# Shaping a minibinder against a PadR domain

The target is a PadR N-terminal domain-containing transcription regulator from Actinomycetes.

Target sequence: MSASSSLREPSYYILAALLDGPMHGYAIIKHAAQASQGRVNLAVGTLYGALDRLAGEGRVSVDREEIVEGRTRRYYRLTDLGRQALIAEASRMQHAAGVVFRRLATPIVGPA

Starting binder, 68 residues: MSYEEIVDILLFMFDDMKEEGDLNEEEMEEKMEEMLEEFRSQLTDEQFDDIKDMIKEKIKEYFKKLNQ

Here is the predicted structure of the unmutated complex.
């Protein structure tokens, strides 16, 4: 797995939040916290920094914009490139977990 | 990050929280204050207090409207 396909944990959960469709920033924060069982509580600055990086990498894009009380609300969506990065990282983690769980499933019976 | 950018981000979050509709007035105020605190080091005391007061008023107005 190359360094360009590796995702930081906040980025992983941001992309995962977008699997079901476009979301605005607060929805992403909520979904990331729920999906990580409270381990990833995105600070607002971290969210926008990660979205900016992910957009620069072509992994998210703006799906649409709304005007809400004179302000622009952005909905972000997962791109094909972002989906592929997410799948690659999930696969890497599945293999990594297998290293541990396969060893736990092997009987440890010490010979005398 | 500029003062104006911080205000815009916080108001985007407020608008998003209204869309989700999952918080009461006290919960929304508490969450917004947590988010404001993230920017404490980038704000003067006056700027921080101004944003805090503005957000509290917007939350109060929103929930007043919902109760009509």

The target's site combines a helical patch (Gly25, Tyr26, Ile29, Val44, Gly45, Tyr48), bordered by His24, Lys30 and Ala43, with a charged stretch from Glu69 to Tyr75 that includes Arg71, Arg73 and Arg74. The binder meets it mainly through helix 1. None of these binders has been made or tested; all structures and outcomes are computed.

Each step applies two binder swaps to the template, the best design so far. The template changes only when a variant ranks higher.

## Helix 1 and the target's basic residues

Step 1. What do D15N and D22S do?

Prediction: The variant ranks lower. In the template, binder Asp15 in helix 1 forms a salt bridge with target Arg71, and Asp22 in the following loop forms one with target Lys30. The neutral replacements cannot be placed reliably, perhaps because both charge pairs are gone.

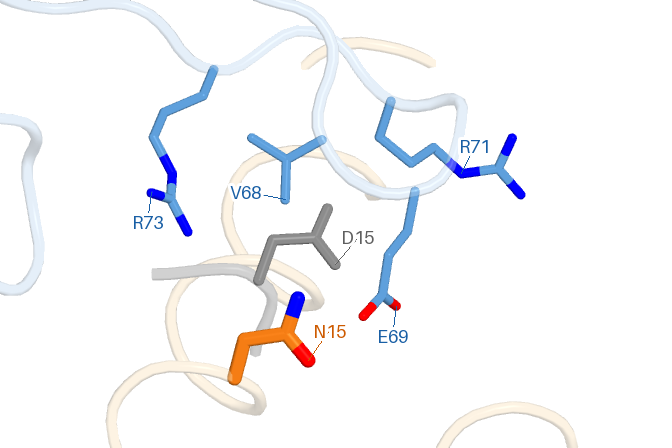
D15N near target Glu69, Arg71 and Arg73, with the old side chain gray, the new one orange and target residues blue. Here and below, any dashes link polar atoms that lie close in one sampled model; only those that persist from model to model count as bonds in the text.

Step 2. How do D16L and E38R fare?

Prediction: They rank far lower, leaving the binding geometry uncertain. Binder Asp16 hydrogen-bonds to target His24 and the Gly25–Tyr26 backbone and pairs with Arg73. Binder Glu38, in helix 2, lies against target Ala43 and Val44 and bonds to the Val44 backbone. Leucine lacks the polar groups, and arginine reverses the charge; either could be responsible.

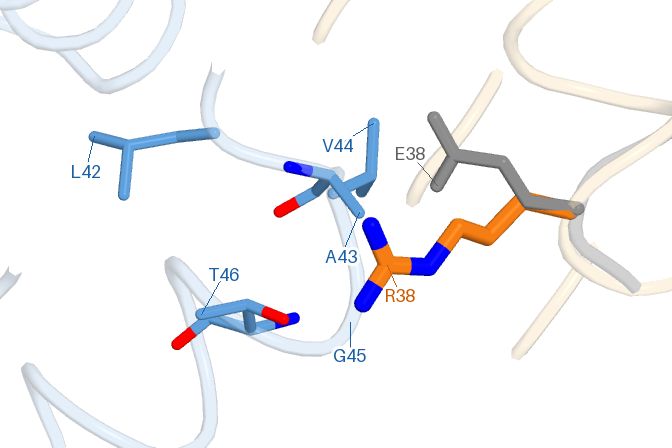
E38R, overlaid on the template's pose, beside target Ala43, Val44 and Gly45.

Step 3. What follows from E19M with D22T?

Prediction: Binding is expected to weaken, and no dependable arrangement emerges. The swaps remove the acids that pair binder Glu19 with target Arg73 and binder Asp22 with target Lys30, again suggesting that these charges help.

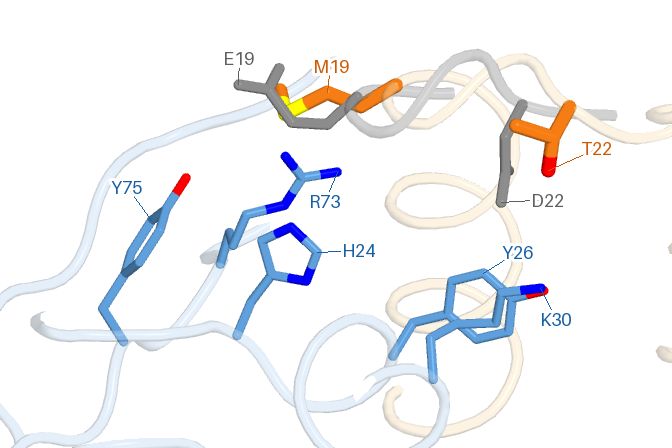
E19M and D22T near target Tyr26, Lys30 and Arg73.

Step 4. Where do V7K and D16G leave the design?

Prediction: It ranks higher and becomes the template. Binder position 7 has no lasting target contact before or after. Gly16 only grazes target His24, Tyr26 and Arg73, and binder Met13 loses contact with target Ile29. These losses do not explain the gain. Glycine may relieve crowding or spare an acid from burial, but its effect is not isolated.

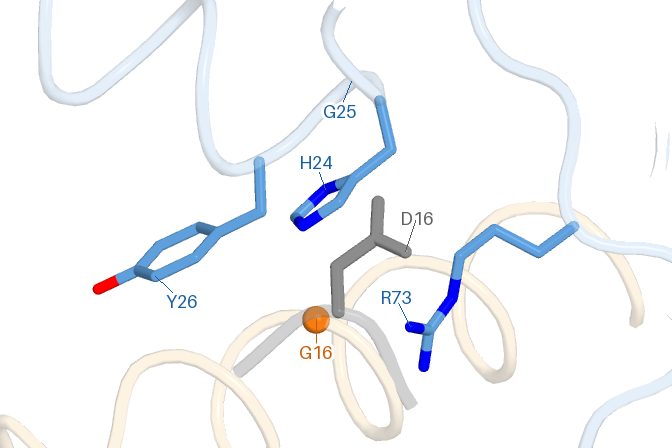
D16G beside target His24, Gly25, Tyr26 and Arg73.

## Helix 2 and the patch around Val44 and Tyr26

Step 5. What happens with E19R and F39Q?

Prediction: This pair ranks lower. Binder Arg19 gains a hydrogen bond to target Tyr75 but puts a positive charge beside Arg73, where Glu19 had a salt bridge. In helix 2, Gln39 only brushes target Val44 and Gly45, whereas Phe39 rested against Val44. Repulsion and poorer packing could both contribute.

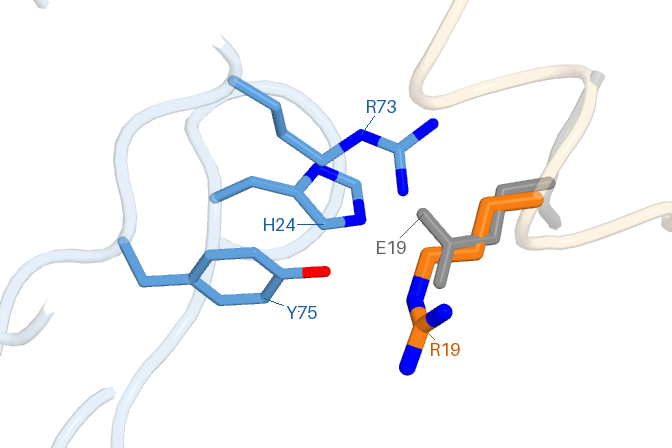
E19R near target His24, Arg73 and Tyr75.

Step 6. What is the effect of M17V and E38M?

Prediction: The rank falls sharply, and the complex cannot be modelled with confidence. Binder Met17 lies against target Tyr26, which a short, branched valine may not reach. Methionine at 38 cannot reproduce glutamate's hydrogen bonds to the target backbone at Val44 and Gly45.

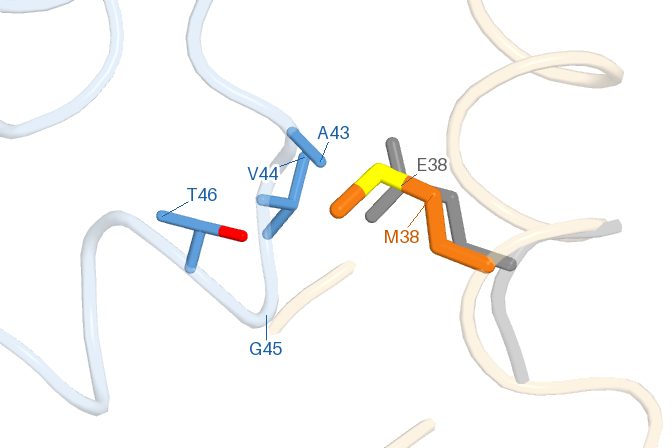
E38M, overlaid on the template's pose, beside target Ala43, Val44 and Gly45.

Step 7. How does the binder respond to M17Y and D22F?

Prediction: It is modelled to bind much more weakly, in no reliable orientation. Tyrosine may be too bulky for Met17's place against target Tyr26. Phenylalanine at 22 can make neither Asp22's hydrogen bond to that tyrosine nor its salt bridge to target Lys30.

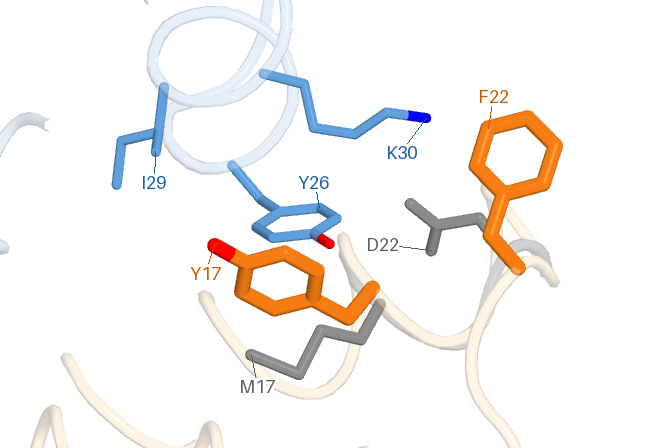
D22F and M17Y, overlaid on the template's pose, near target Tyr26, Ile29 and Lys30.

Step 8. What comes of D22E and E38D?

Prediction: The variant ranks far lower, with its placement unresolved. Both swaps preserve charge, so length probably matters. Binder Asp38 may fall short of the target backbone at Val44 and Gly45, or Glu22 may fit less well by target Tyr26 and Lys30.

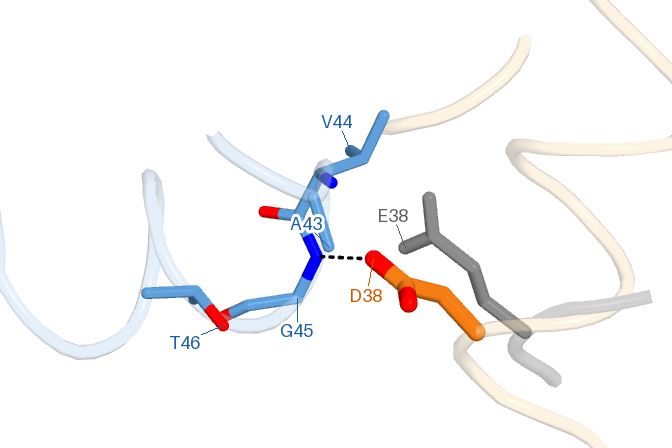
E38D beside target Ala43, Val44 and Gly45.

Step 9. What about E19P and M35L?

Prediction: A large drop in rank follows, without a trustworthy model of the complex. Proline removes binder Glu19's bridge to target Arg73 and may distort helix 1. Branched leucine may also fit target Val44 differently from flexible Met35 in helix 2.

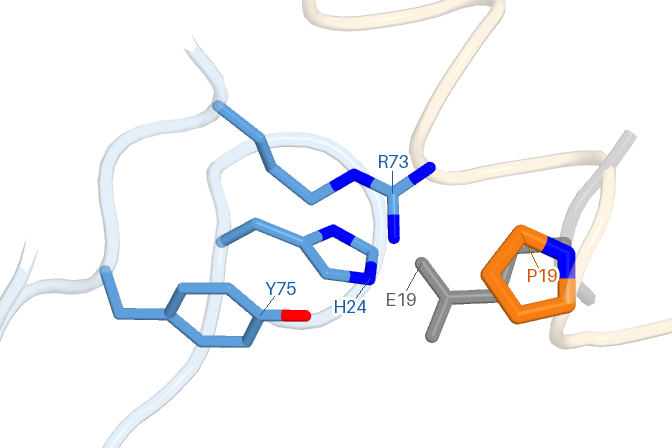
E19P near target His24, Arg73 and Tyr75.

Step 10. How do M13Y and D15S compare with the template?

Prediction: They rank far lower, and the docking is uncertain. Binder Met13 nestles among target Gly25, Tyr26, Val44 and Tyr48, where a rigid ring may not fit. Serine at 15 also removes the charge that pairs with target Arg71.

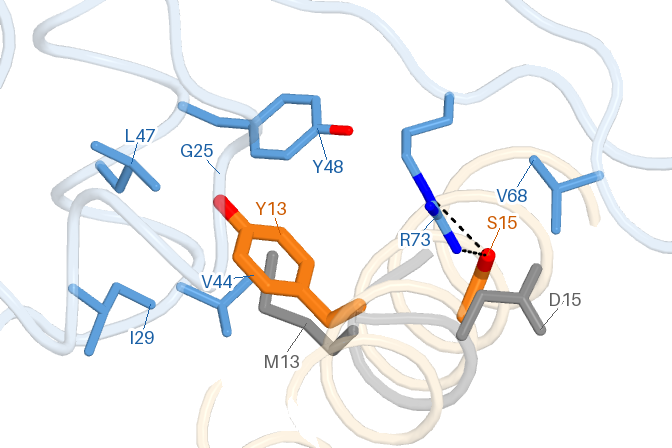
M13Y and D15S near target Gly25, Val44, Tyr48 and Arg73.

## Around Tyr48 and the strands

Step 11. What do F12E and K65R bring?

Prediction: The design is expected to bind more tightly and becomes the template. Binder Phe12 leaned on target Thr72; Glu12 lightly touches Tyr48 and Arg74. In helix 3, Arg65 skims target Glu69, where Lys65 had no lasting contact. Both new charges complement their surroundings, which may help, though such faint contacts explain little.

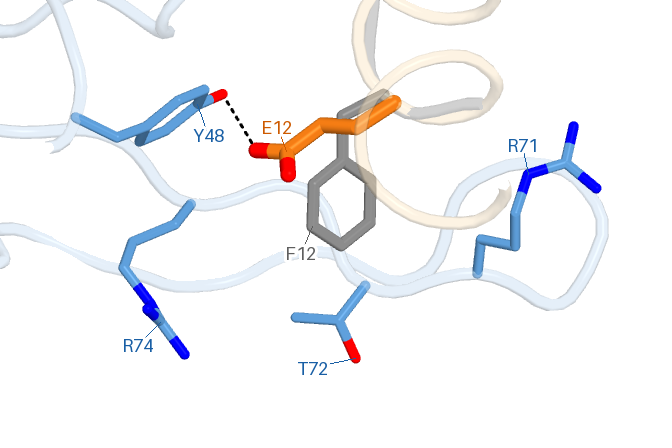
F12E among target Tyr48, Arg71, Thr72 and Arg74.

Step 12. What results from I9M and E12D?

Prediction: The rank is about level, so the template stays. Binder Met9 covers target Val44 and Tyr48 as Ile9 did. Asp12 gains a hydrogen bond to target Tyr48 and a bridge to Arg73, but binder Asp15 loses its backbone hydrogen bond to that arginine. Gains and losses may cancel.

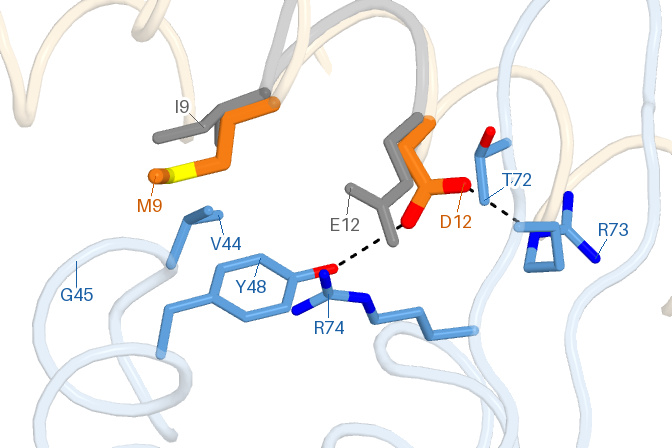
E12D and I9M near target Val44, Tyr48 and Arg73.

Step 13. How does K18A with D22E perform?

Prediction: It ranks lower. Binder Ala18 loses lysine's salt bridge to target Glu69, and binder Glu20 loses its hydrogen bond to target His24. Glu22 still pairs with target Lys30, making the missing lysine the likelier cause.

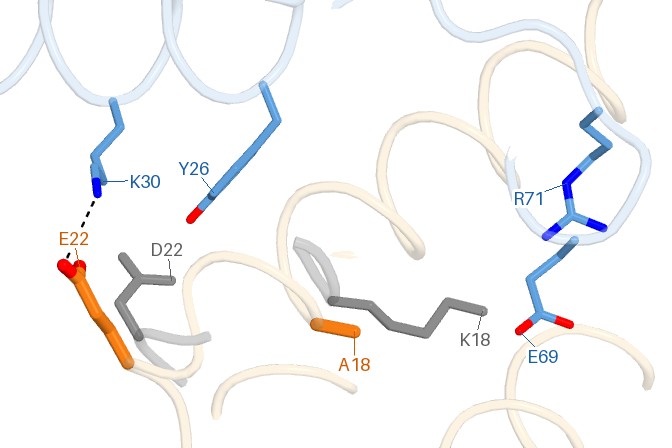
D22E and K18A with target Tyr26, Lys30, Glu69 and Arg71.

Step 14. What do I9V and E12Q produce?

Prediction: The rank is essentially unchanged, and the template remains. Binder Val9 retains contact with target Val44 and Tyr48, while Gln12 grazes Tyr48 and Arg71 through Arg73. Position 12 apparently tolerates a neutral polar side chain.

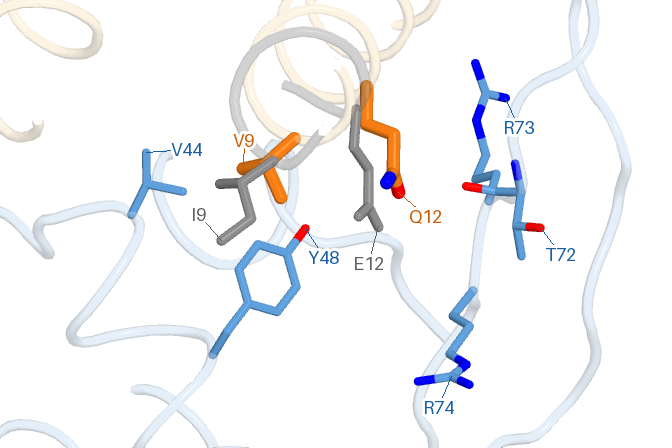
E12Q and I9V near target Val44, Tyr48 and Arg73.

Step 15. How do I9W and K58E turn out?

Prediction: This variant ranks higher and takes over as the template. Binder Trp9 adds target Gly45 to the Val44 and Tyr48 contacts. Binder Met13 regains target Ile29, and Phe39 now reaches Gly45. In helix 3, Glu58 turns a like-charge encounter with target Arg71 into a salt bridge. Broader packing and better charge matching are both plausible contributors.

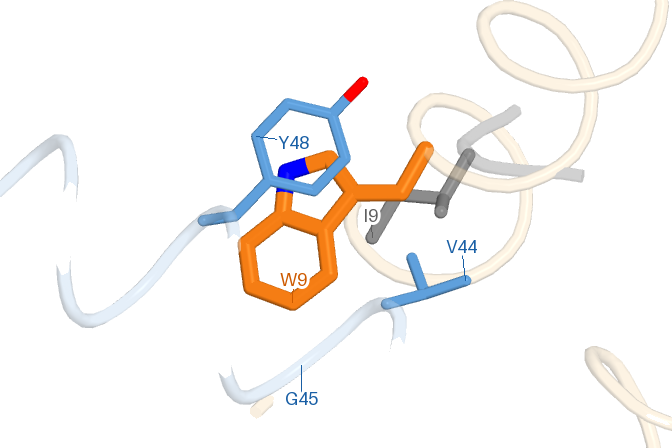
I9W against target Val44, Gly45 and Tyr48.

## The charged rim

Step 16. What happens under K18S and F39S?

Prediction: Modelled binding weakens. Neither serine holds a target contact, so binder Lys18's bridge to target Glu69 and Phe39's cover over Val44 and Gly45 both disappear. Binder Glu38 also loses its packing against Val44. Serine is probably too short for these roles.

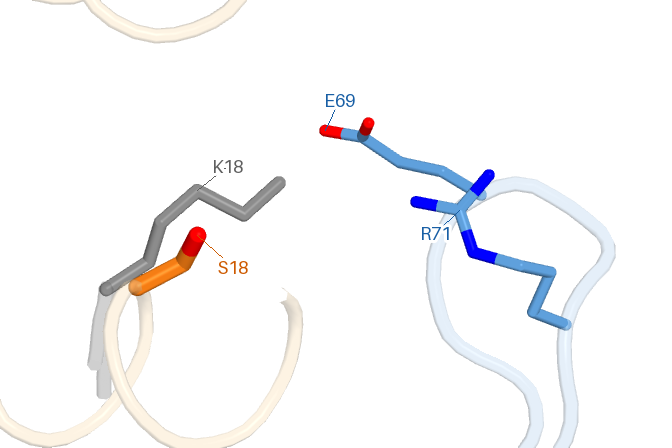
K18S near target Glu69 and Arg71.

Step 17. Where do E19T and E58W rank?

Prediction: They rank lower than the template. Binder Thr19 makes only a hydrogen bond to target Arg73, replacing a salt bridge and packing. Trp58 finds no lasting contact, whereas Glu58 paired with target Arg71. These arginines appear to favor acidic partners.

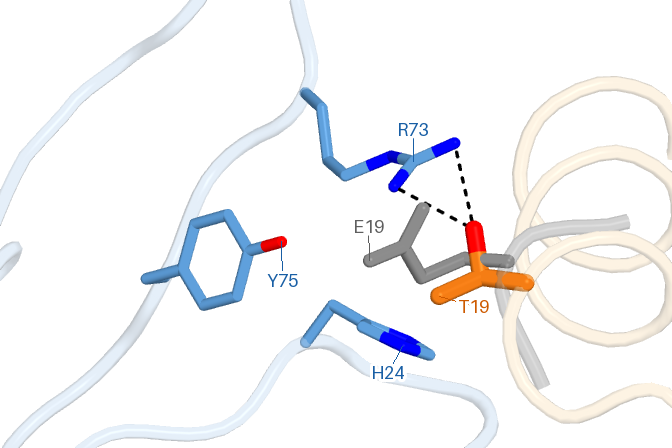
E19T near target His24, Arg73 and Tyr75.

Step 18. What is the outcome of K18Q and E20D?

Prediction: The design is computed to bind more weakly. Binder Gln18 merely brushes target Glu69 and Arg71, losing the Glu69 salt bridge. Asp20 keeps Glu20's bonds to target His24 and Lys30 but no longer rests against His24. Either loss could matter.

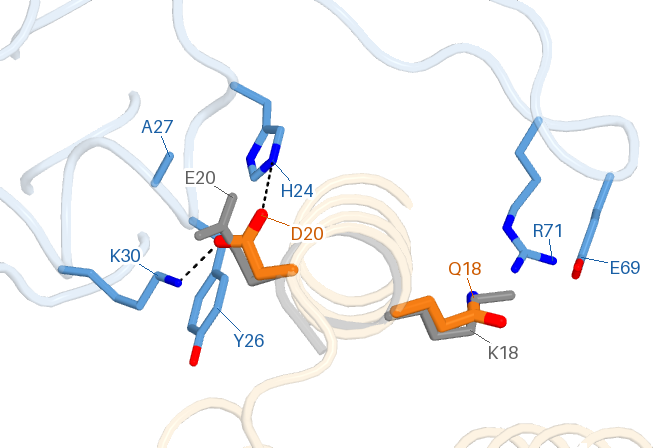
E20D and K18Q near target His24, Tyr26, Lys30 and Glu69.

## The whole interface

The best design comes from step 15 and carries V7K, I9W, F12E, D16G, K58E and K65R. It ranks far higher than the start, with a confidently predicted interface. In this model, binder Glu12 hydrogen-bonds to target Tyr48 and pairs with Arg74.

Final binder: MSYEEIKDWLLEMFDGMKEEGDLNEEEMEEKMEEMLEEFRSQLTDEQFDDIKDMIKEEIKEYFKRLNQ

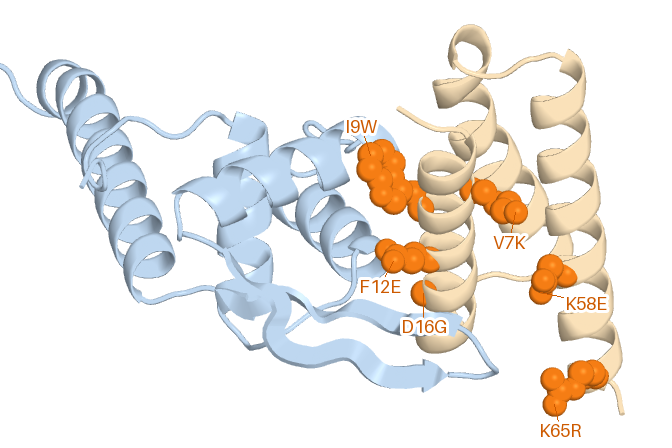
The final complex, with the target pale blue, the binder pale orange and side chains that differ from the start as orange spheres.

Because swaps came in pairs, individual preferences remain inferences. The predictions favor nonpolar cover over the target's helical patch: binder Trp9, Met13, Met35 and Phe39 around Val44, and Met17 against Tyr26. Position 9 also accepts smaller hydrophobic residues, position 12 suits an acidic or polar one, and glycine serves at 16.

Around that core, they favor matched charges: binder Asp15 and Glu58 for target Arg71, Glu19 for Arg73, Glu20 and Asp22 for Lys30, and Lys18 for Glu69. Binder Glu38 supplies the reach and hydrogen bonding for the target's Val44 backbone. The predictions argue against neutralizing these charges, replacing Glu38, putting tyrosine at 13 or 17, making position 39 polar, or introducing proline at 19.